# A nanobody against an actinomycete RIO1 family kinase

The starting design is a 119-residue nanobody that sits against the helices and C-terminal end of its target, a RIO1 family regulatory kinase/ATPase from Actinomycetes.

Target, possibly a single domain: MVGGRPRPLPRADRRRRDPHGVRRTSDGALHVAAPRLARARPDAELLASWWDQVRDAMAVMARLGYAHGDLSPYNVLADDDRLVIIDLPQVVDLVANPLGTELLLRDCRTMAAWFAARGLDTDADELFATLLAQAW

Starting nanobody: EVQLVESGGGLVQPGGSLRLSCAASGRTSNVPLFGWFRQAPGQEREFVALILIDLDFTDYSDSAKGRFTISRDNAKNTVYLQMNSLKPEDTGVYFCAARKGFGAGKSYWGQGTQVTVSS

The predicted pose of the binder on its target:
Amino acid sequence: MVGGRPRPLPRADRRRRDPHGVRRTSDGALHVAAPRLARARPDAELLASWWDQVRDAMAVMARLGYAHGDLSPYNVLADDDRLVIIDLPQVVDLVANPLGTELLLRDCRTMAAWFAARGLDTDADELFATLLAQAW
Amino acid sequence: EVQLVESGGGLVQPGGSLRLSCAASGRTSNVPLFGWFRQAPGQEREFVALILIDLDFTDYSDSAKGRFTISRDNAKNTVYLQMNSLKPEDTGVYFCAARKGFGAGKSYWGQGTQVTVSS
Repeated sequence: MVGGRPRPLPRADRRRRDPHGVRRTSDGALHVAAPRLARARPDAELLASWWDQVRDAMAVMARLGYAHGDLSPYNVLADDDRLVIIDLPQVVDLVANPLGTELLLRDCRTMAAWFAARGLDTDADELFATLLAQAW
Repeated sequence: EVQLVESGGGLVQPGGSLRLSCAASGRTSNVPLFGWFRQAPGQEREFVALILIDLDFTDYSDSAKGRFTISRDNAKNTVYLQMNSLKPEDTGVYFCAARKGFGAGKSYWGQGTQVTVSS
């Protein structure tokens, strides 16, 4: 971060009007959208539930032939006890993209590392193998 | 469009070894995922091992870990399963499988090769 300037942060708590009909801003009042996973502070039980949800979401996408391709805690909203993955229109076709499986492995490593840093016993390679085994 | 032919099965005593081969032919240039499966009579087909060619990534079932090794010879377009320390419960028909993709993509299967582990 450059000193004397605000850090550029993800805009997890900011909402903007979408010119195509989605209204998320308030006029003069603080208006809070669901926070990004990156900023959440879950207890151990919620953390484990969220890991299950991440794995389930990745499995659904992989069964359809897709990976997120840039999955991170900044691309996941924590809506109370539920996680919502965003930026899905930019998903990677695992068949057509020659880097698809490499990007899927990267997604696994990124998410597993976030949860491991908070005390959950995760294994990115085990997750990746599980997703590959669902291909048949 | 992809044909898989297994070979190398046979009768072996407990503790013995076999090497299965899966020769791939046809349109194989975009086939990143290969696997070995097995099926005993009256049982469902079960996963044994997989290899993801482009990342040199392998995985095994619990029963195969430490005893079996999946590998590939790129020059011969062939995937192998080296099976060591064979047990009677390893008996079954072993199938090679390949996939071009995930989801609704097509799986290709070989005819199978019989492995019998008996004294």

All structures and outcomes here come from computation, and none has been measured. Numbering is sequential along each chain and follows no antibody scheme.

The binder's L33, F37, A97 and R99 surround the target's last residue, W136. In CDR2, binder L50, L52, L55, F57 and D59 cover a helical surface that includes target T101, F128, A129 and L132. In CDR3, binder F102 reaches between target L94, L132 and A135, while binder G103 forms a backbone hydrogen bond with target R63.

All mutations are in the binder. Each variant is built on, and compared with, the best design so far, called the reference.

## Around the target's terminal tryptophan

Does R99N, in CDR3, make the binder stick better to the target? Yes, it improves predicted binding and becomes the reference. Like arginine, asparagine hydrogen-bonds to the backbone of target A135 and rests against target A135 and W136. The shorter side chain may do the same job with less flexibility to give up. The gain comes even though binder L50 loses target A133 and binder F102 loses target A62.

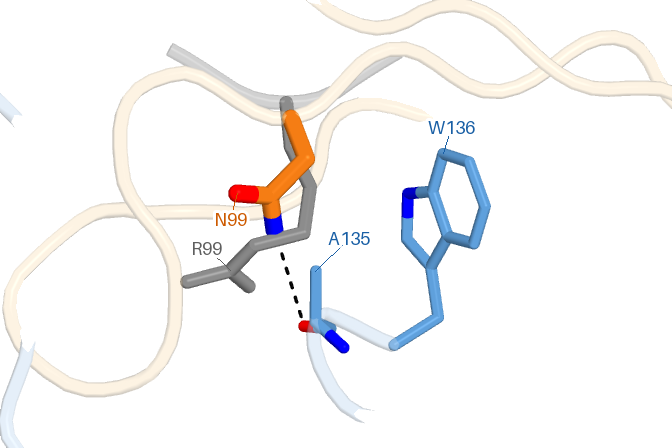
R99N beside target A135 and W136, with the old side chain gray, the new one orange and target residues blue. Here and below, any dashes link polar atoms that lie close in one sampled model; a bond that most other predictions lack is treated as absent in the text.

Is G35I, in CDR1, expected to enhance or reduce affinity? It is expected to reduce it greatly. Binder G35 only grazes target W136, and with isoleucine the complex has no reliable predicted arrangement. Glycine probably leaves room for the tryptophan ring or its neighbours that a branched side chain would take away.

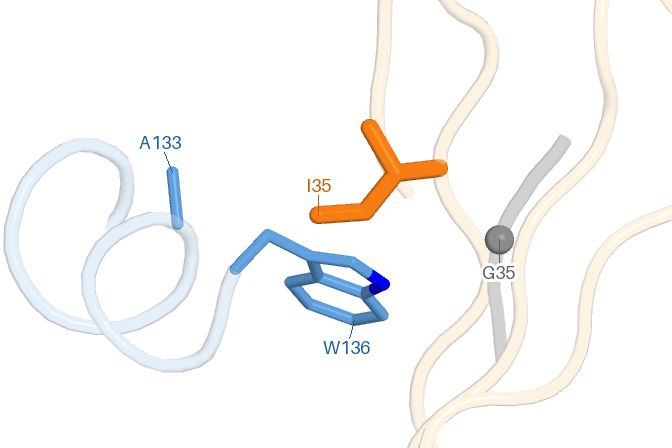
G35I with target A133 and W136.

Does A98V, in CDR3, leave binding unchanged? No, predicted binding goes up, and V98 is carried forward. Both side chains make only marginal contact with target W136, but binder L33 now also reaches target L132. Valine may therefore act indirectly, by adjusting the packing at the base of the loops.

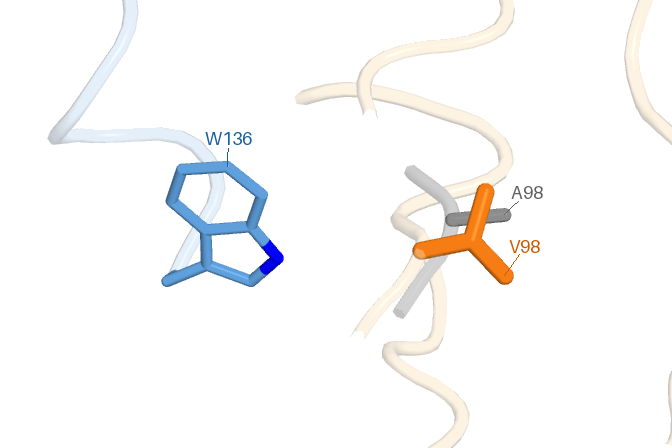
A98V near target W136.

Is it true that L33D/G101S binds more poorly than the reference? Yes, it is predicted to bind far more poorly. In the reference, binder L33 lies against target L132 and W136, and binder G101 brushes target V95 and A135. The variant cannot be placed with confidence. Burying a charge among hydrophobic residues is a plausible cause, although the serine may also contribute.

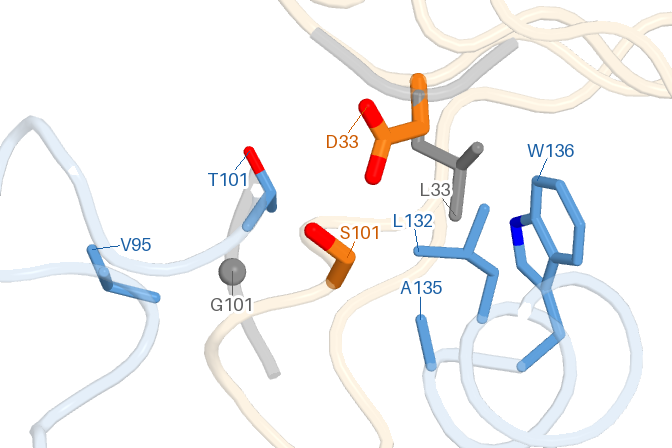
L33D/G101S laid onto the reference pose, with target V95, T101, L132, A135 and W136.

Would V98A/F102Y strengthen the binder's grip? No, it weakens the modelled grip. Binder position 98 remains at the fringe of target W136. Tyrosine keeps phenylalanine's contacts with target L94 and L132 but trades target A135 for T101. Binder A104 also gains a backbone hydrogen bond to target R63 and contact with target L64. Undoing the helpful valine may explain the loss, but this pair cannot separate the two effects.

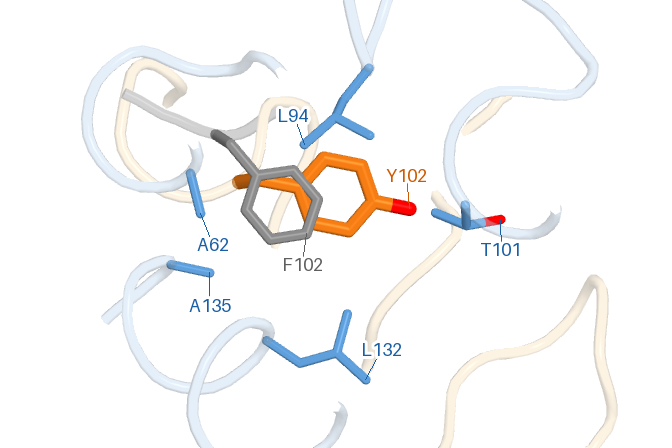
F102Y, with the old binder laid onto the new pose, among target A62, L94, T101, L132 and A135.

Does F34W, in CDR1, help the binder stick? No, it makes predicted binding worse. Either ring only skims target W136, yet binder L33 loses target L132 and binder G103 loses its hydrogen bond to target R63. The larger ring may disturb how the nanobody supports its loops.

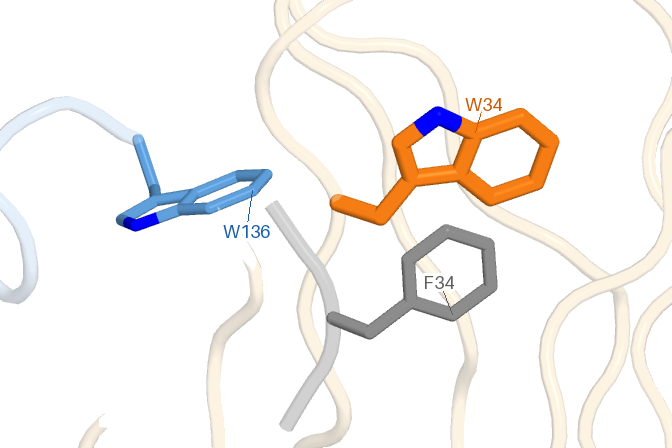
F34W near target W136.

Should F34L/A97N be expected to raise or lower affinity? It is expected to lower it sharply. Binder F34 and A97 both touch target W136 only lightly in the reference, and no dependable pose emerges for the variant. A polar amide may crowd the tryptophan, the smaller leucine may support CDR1 less well, or both.

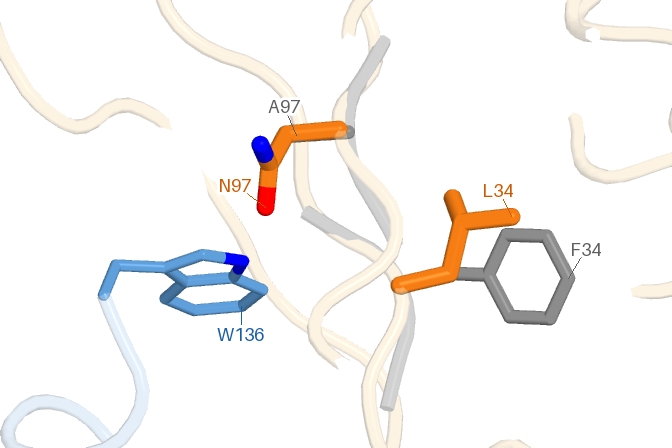
F34L/A97N laid onto the reference pose beside target W136.

## CDR2 and the helical surface

Does L55F leave binding as it was? No, predicted binding falls steeply. Binder L55 fits against target T101, E102 and F128, whereas the phenylalanine variant finds no convincing placement. Both residues are hydrophobic, so the likely problem is the size and flat shape of the ring.

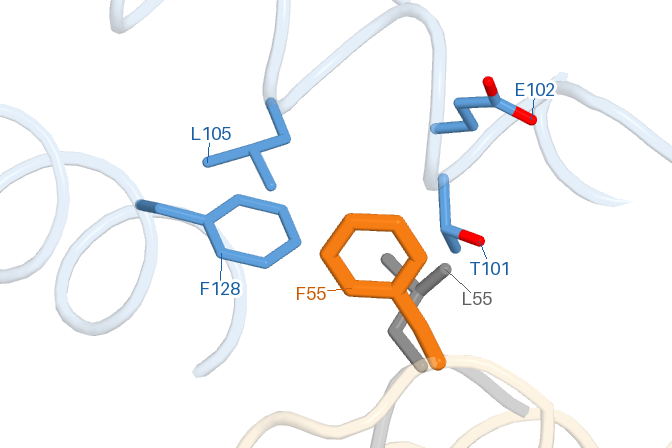
L55F among target T101, E102, L105 and F128.

A colleague thinks D59E binds more poorly than the reference; is that so? Yes, the prediction agrees, by a wide margin. Either acid contacts target A129. Elsewhere, binder W109 gains target W136, while binder D54 loses a hydrogen bond to target T101. The extra methylene may shift CDR2, though these modest changes hardly explain so large a drop.

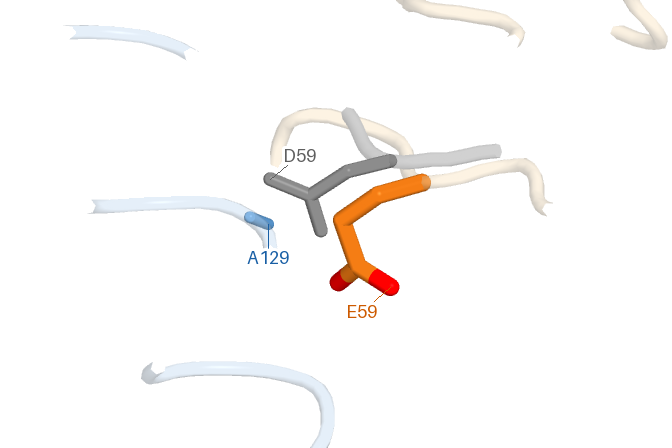
D59E beside target A129.

## The loops at the rim

Would P32N, in CDR1, tighten the grip on the target? Yes, it strengthens predicted binding and joins the reference. Proline has no steady target contact, while asparagine just reaches target T101, and binder L33 loses target L132. These contacts do not account for the gain, which may come from freeing the backbone of proline's constraint.

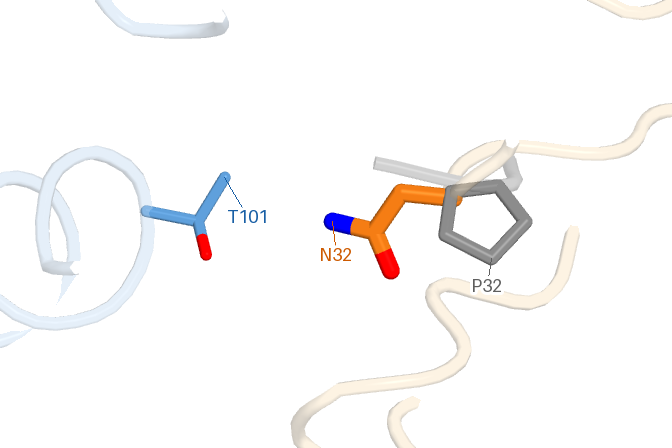
P32N near target T101.

Does G103N make the binder stick better? No, predicted binding stays roughly where it was, and the reference keeps glycine. Binder G103 skims target A62 through G65, Q134 and A135, while asparagine skims only target R63 and A135. This rim position seems to accept the side chain without profiting from it.

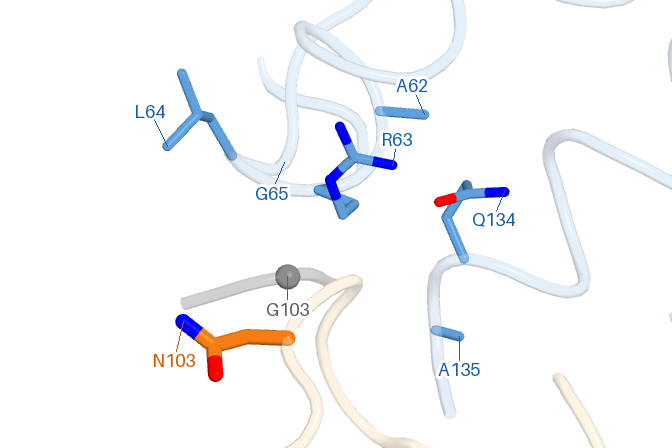
G103N with target A62, R63, L64, G65, Q134 and A135.

Is I53L/A104P expected to be affinity-enhancing or affinity-reducing? It is expected to be enhancing, and both mutations are kept. Binder position 53 has no steady target contact before or after. At binder position 104, proline, which has no backbone NH, replaces a backbone hydrogen bond to target R63 with packing against that residue. It may also stiffen CDR3, but neither mutation can be credited alone.

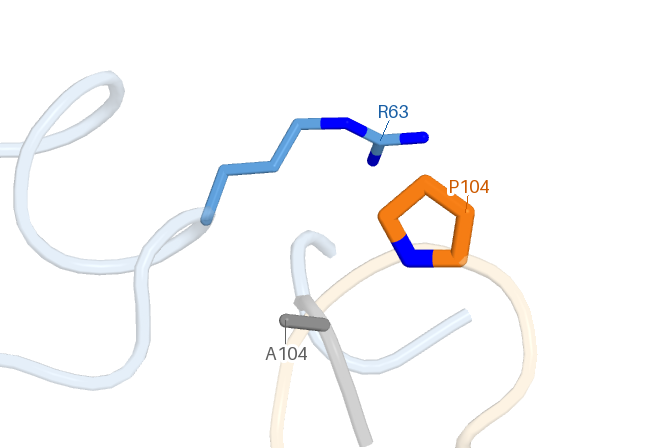
A104P beside target R63, with the old binder laid onto the new pose.

## The tryptophan pocket and the neighbouring aromatic site

Is binding unchanged by A97L? No, computed binding goes far down. Binder A97 lies at the edge of target W136, and leucine leaves the complex without a trustworthy pose. Since leucine is nonpolar, this result and the earlier variant containing A97N together suggest a shortage of space.

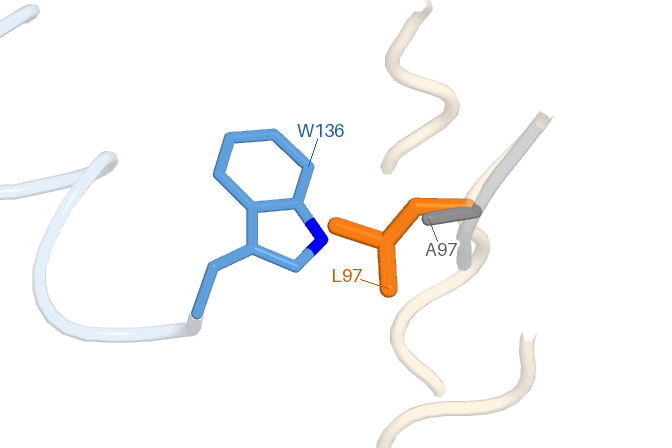
A97L laid onto the reference pose beside target W136.

Is L33I a poorer binder than the reference? Yes, it is predicted to be much poorer. Binder L33 contacts target W136 here, and isoleucine contacts both target W136 and L132, so the contacts do not explain the loss. Branching closer to the backbone may strain CDR1 or spoil the fit.

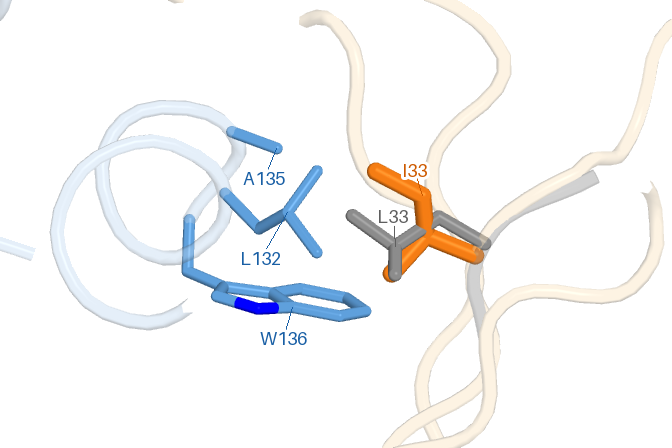
L33I with target L132, A135 and W136.

Would F34K/F102G strengthen the grip? No, the modelled grip is much weaker. Binder F102 lies among target G65, L94, V95, L132, Q134 and A135, and glycine exchanges all of this for a backbone hydrogen bond to target D93. Binder position 34 still only grazes target W136. Other contacts rearrange: binder L50 moves from target W136 to A133, and binder L55 and F57 lose target L105 and D125, respectively. Losing the CDR3 ring probably matters, but lysine may also unsettle the fold.

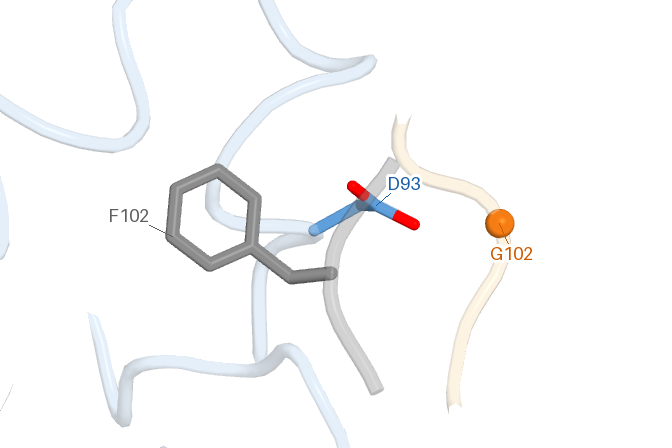
F102G near target D93, with the old binder laid onto the new pose.

Does F102Y on its own make the binder stick better? Yes, it improves predicted binding and becomes the reference. Tyrosine retains target L94, V95 and L132, gives up target G65, Q134 and A135, and adds target T101. Binder W109 also gains target W136. The hydroxyl may suit the polar threonine nearby, although no hydrogen bond is seen. The earlier loss with V98A/F102Y thus probably reflects V98A or the different background.

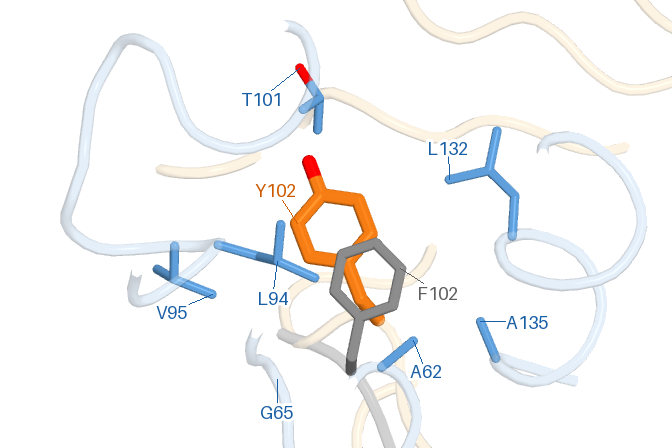
F102Y among target A62, G65, L94, V95, T101, L132 and A135.

Is Y102A expected to enhance affinity or reduce it? A large reduction is expected. Alanine leaves the tyrosine's partners, touching target G65 and Y66 instead and forming a backbone hydrogen bond to target D93. Binder L50 again moves from target W136 to A133, and binder N99 loses its packing against target A135. The resemblance to the F102G-containing variant suggests that an aromatic ring here holds the wider interface in place.

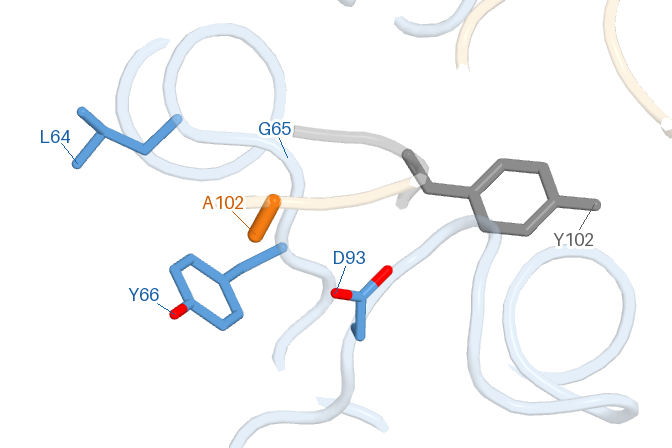
Y102A, with the old binder laid onto the new pose, near target L64, G65, Y66 and D93.

Does L33V/A97W leave binding unchanged? No, predicted binding drops heavily. In the reference, binder L33 bridges target L132 and W136, and binder A97 rests against target W136. The variant has no reliable placement. Valine shortens one wall of the pocket while tryptophan probably overfills another, and either could be responsible.

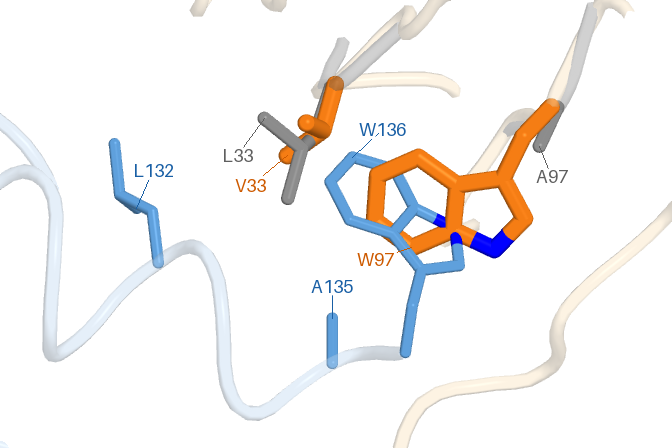
L33V/A97W laid onto the reference pose, with target L132, A135 and W136.

## The whole interface

The best design carries P32N/I53L/A98V/R99N/F102Y/A104P. It is predicted to bind far better than the starting nanobody, and its interface is modelled with confidence.

Its sequence: EVQLVESGGGLVQPGGSLRLSCAASGRTSNVNLFGWFRQAPGQEREFVALILLDLDFTDYSDSAKGRFTISRDNAKNTVYLQMNSLKPEDTGVYFCAVNKGYGPGKSYWGQGTQVTVSS

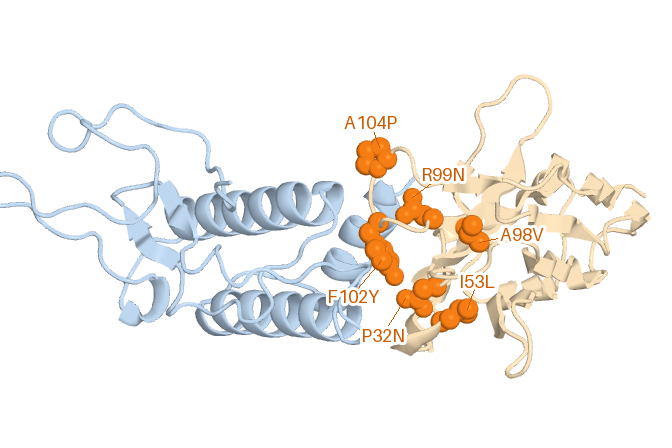
The final complex, with the target pale blue, the binder pale orange and side chains that differ from the start as orange spheres.

The predictions favor a close-fitting hydrophobic pocket for target W136, lined by binder L33, F37, L50, A97 and W109. At its edge, binder N99 and S107 hydrogen-bond to the backbone of target A135, and S107 also bonds to target W136. Binder positions 35 and 97 are best kept small, and position 33 prefers leucine even to isoleucine.

On the helical surface, they favor binder L52, L55 and F57 around target F128, with binder D54 bonded to target T101 and the shorter acid at binder position 59. Binder position 102 calls for an aromatic ring against target L94, V95 and L132, with tyrosine preferred in the final background.

Around these contacts, the predictions favor binder N32, F34 and V98, along with L53 and P104 as a pair. They argue against crowding the tryptophan pocket, removing the ring at position 102, or assuming that conservative mutations such as L33I, L55F and D59E are harmless.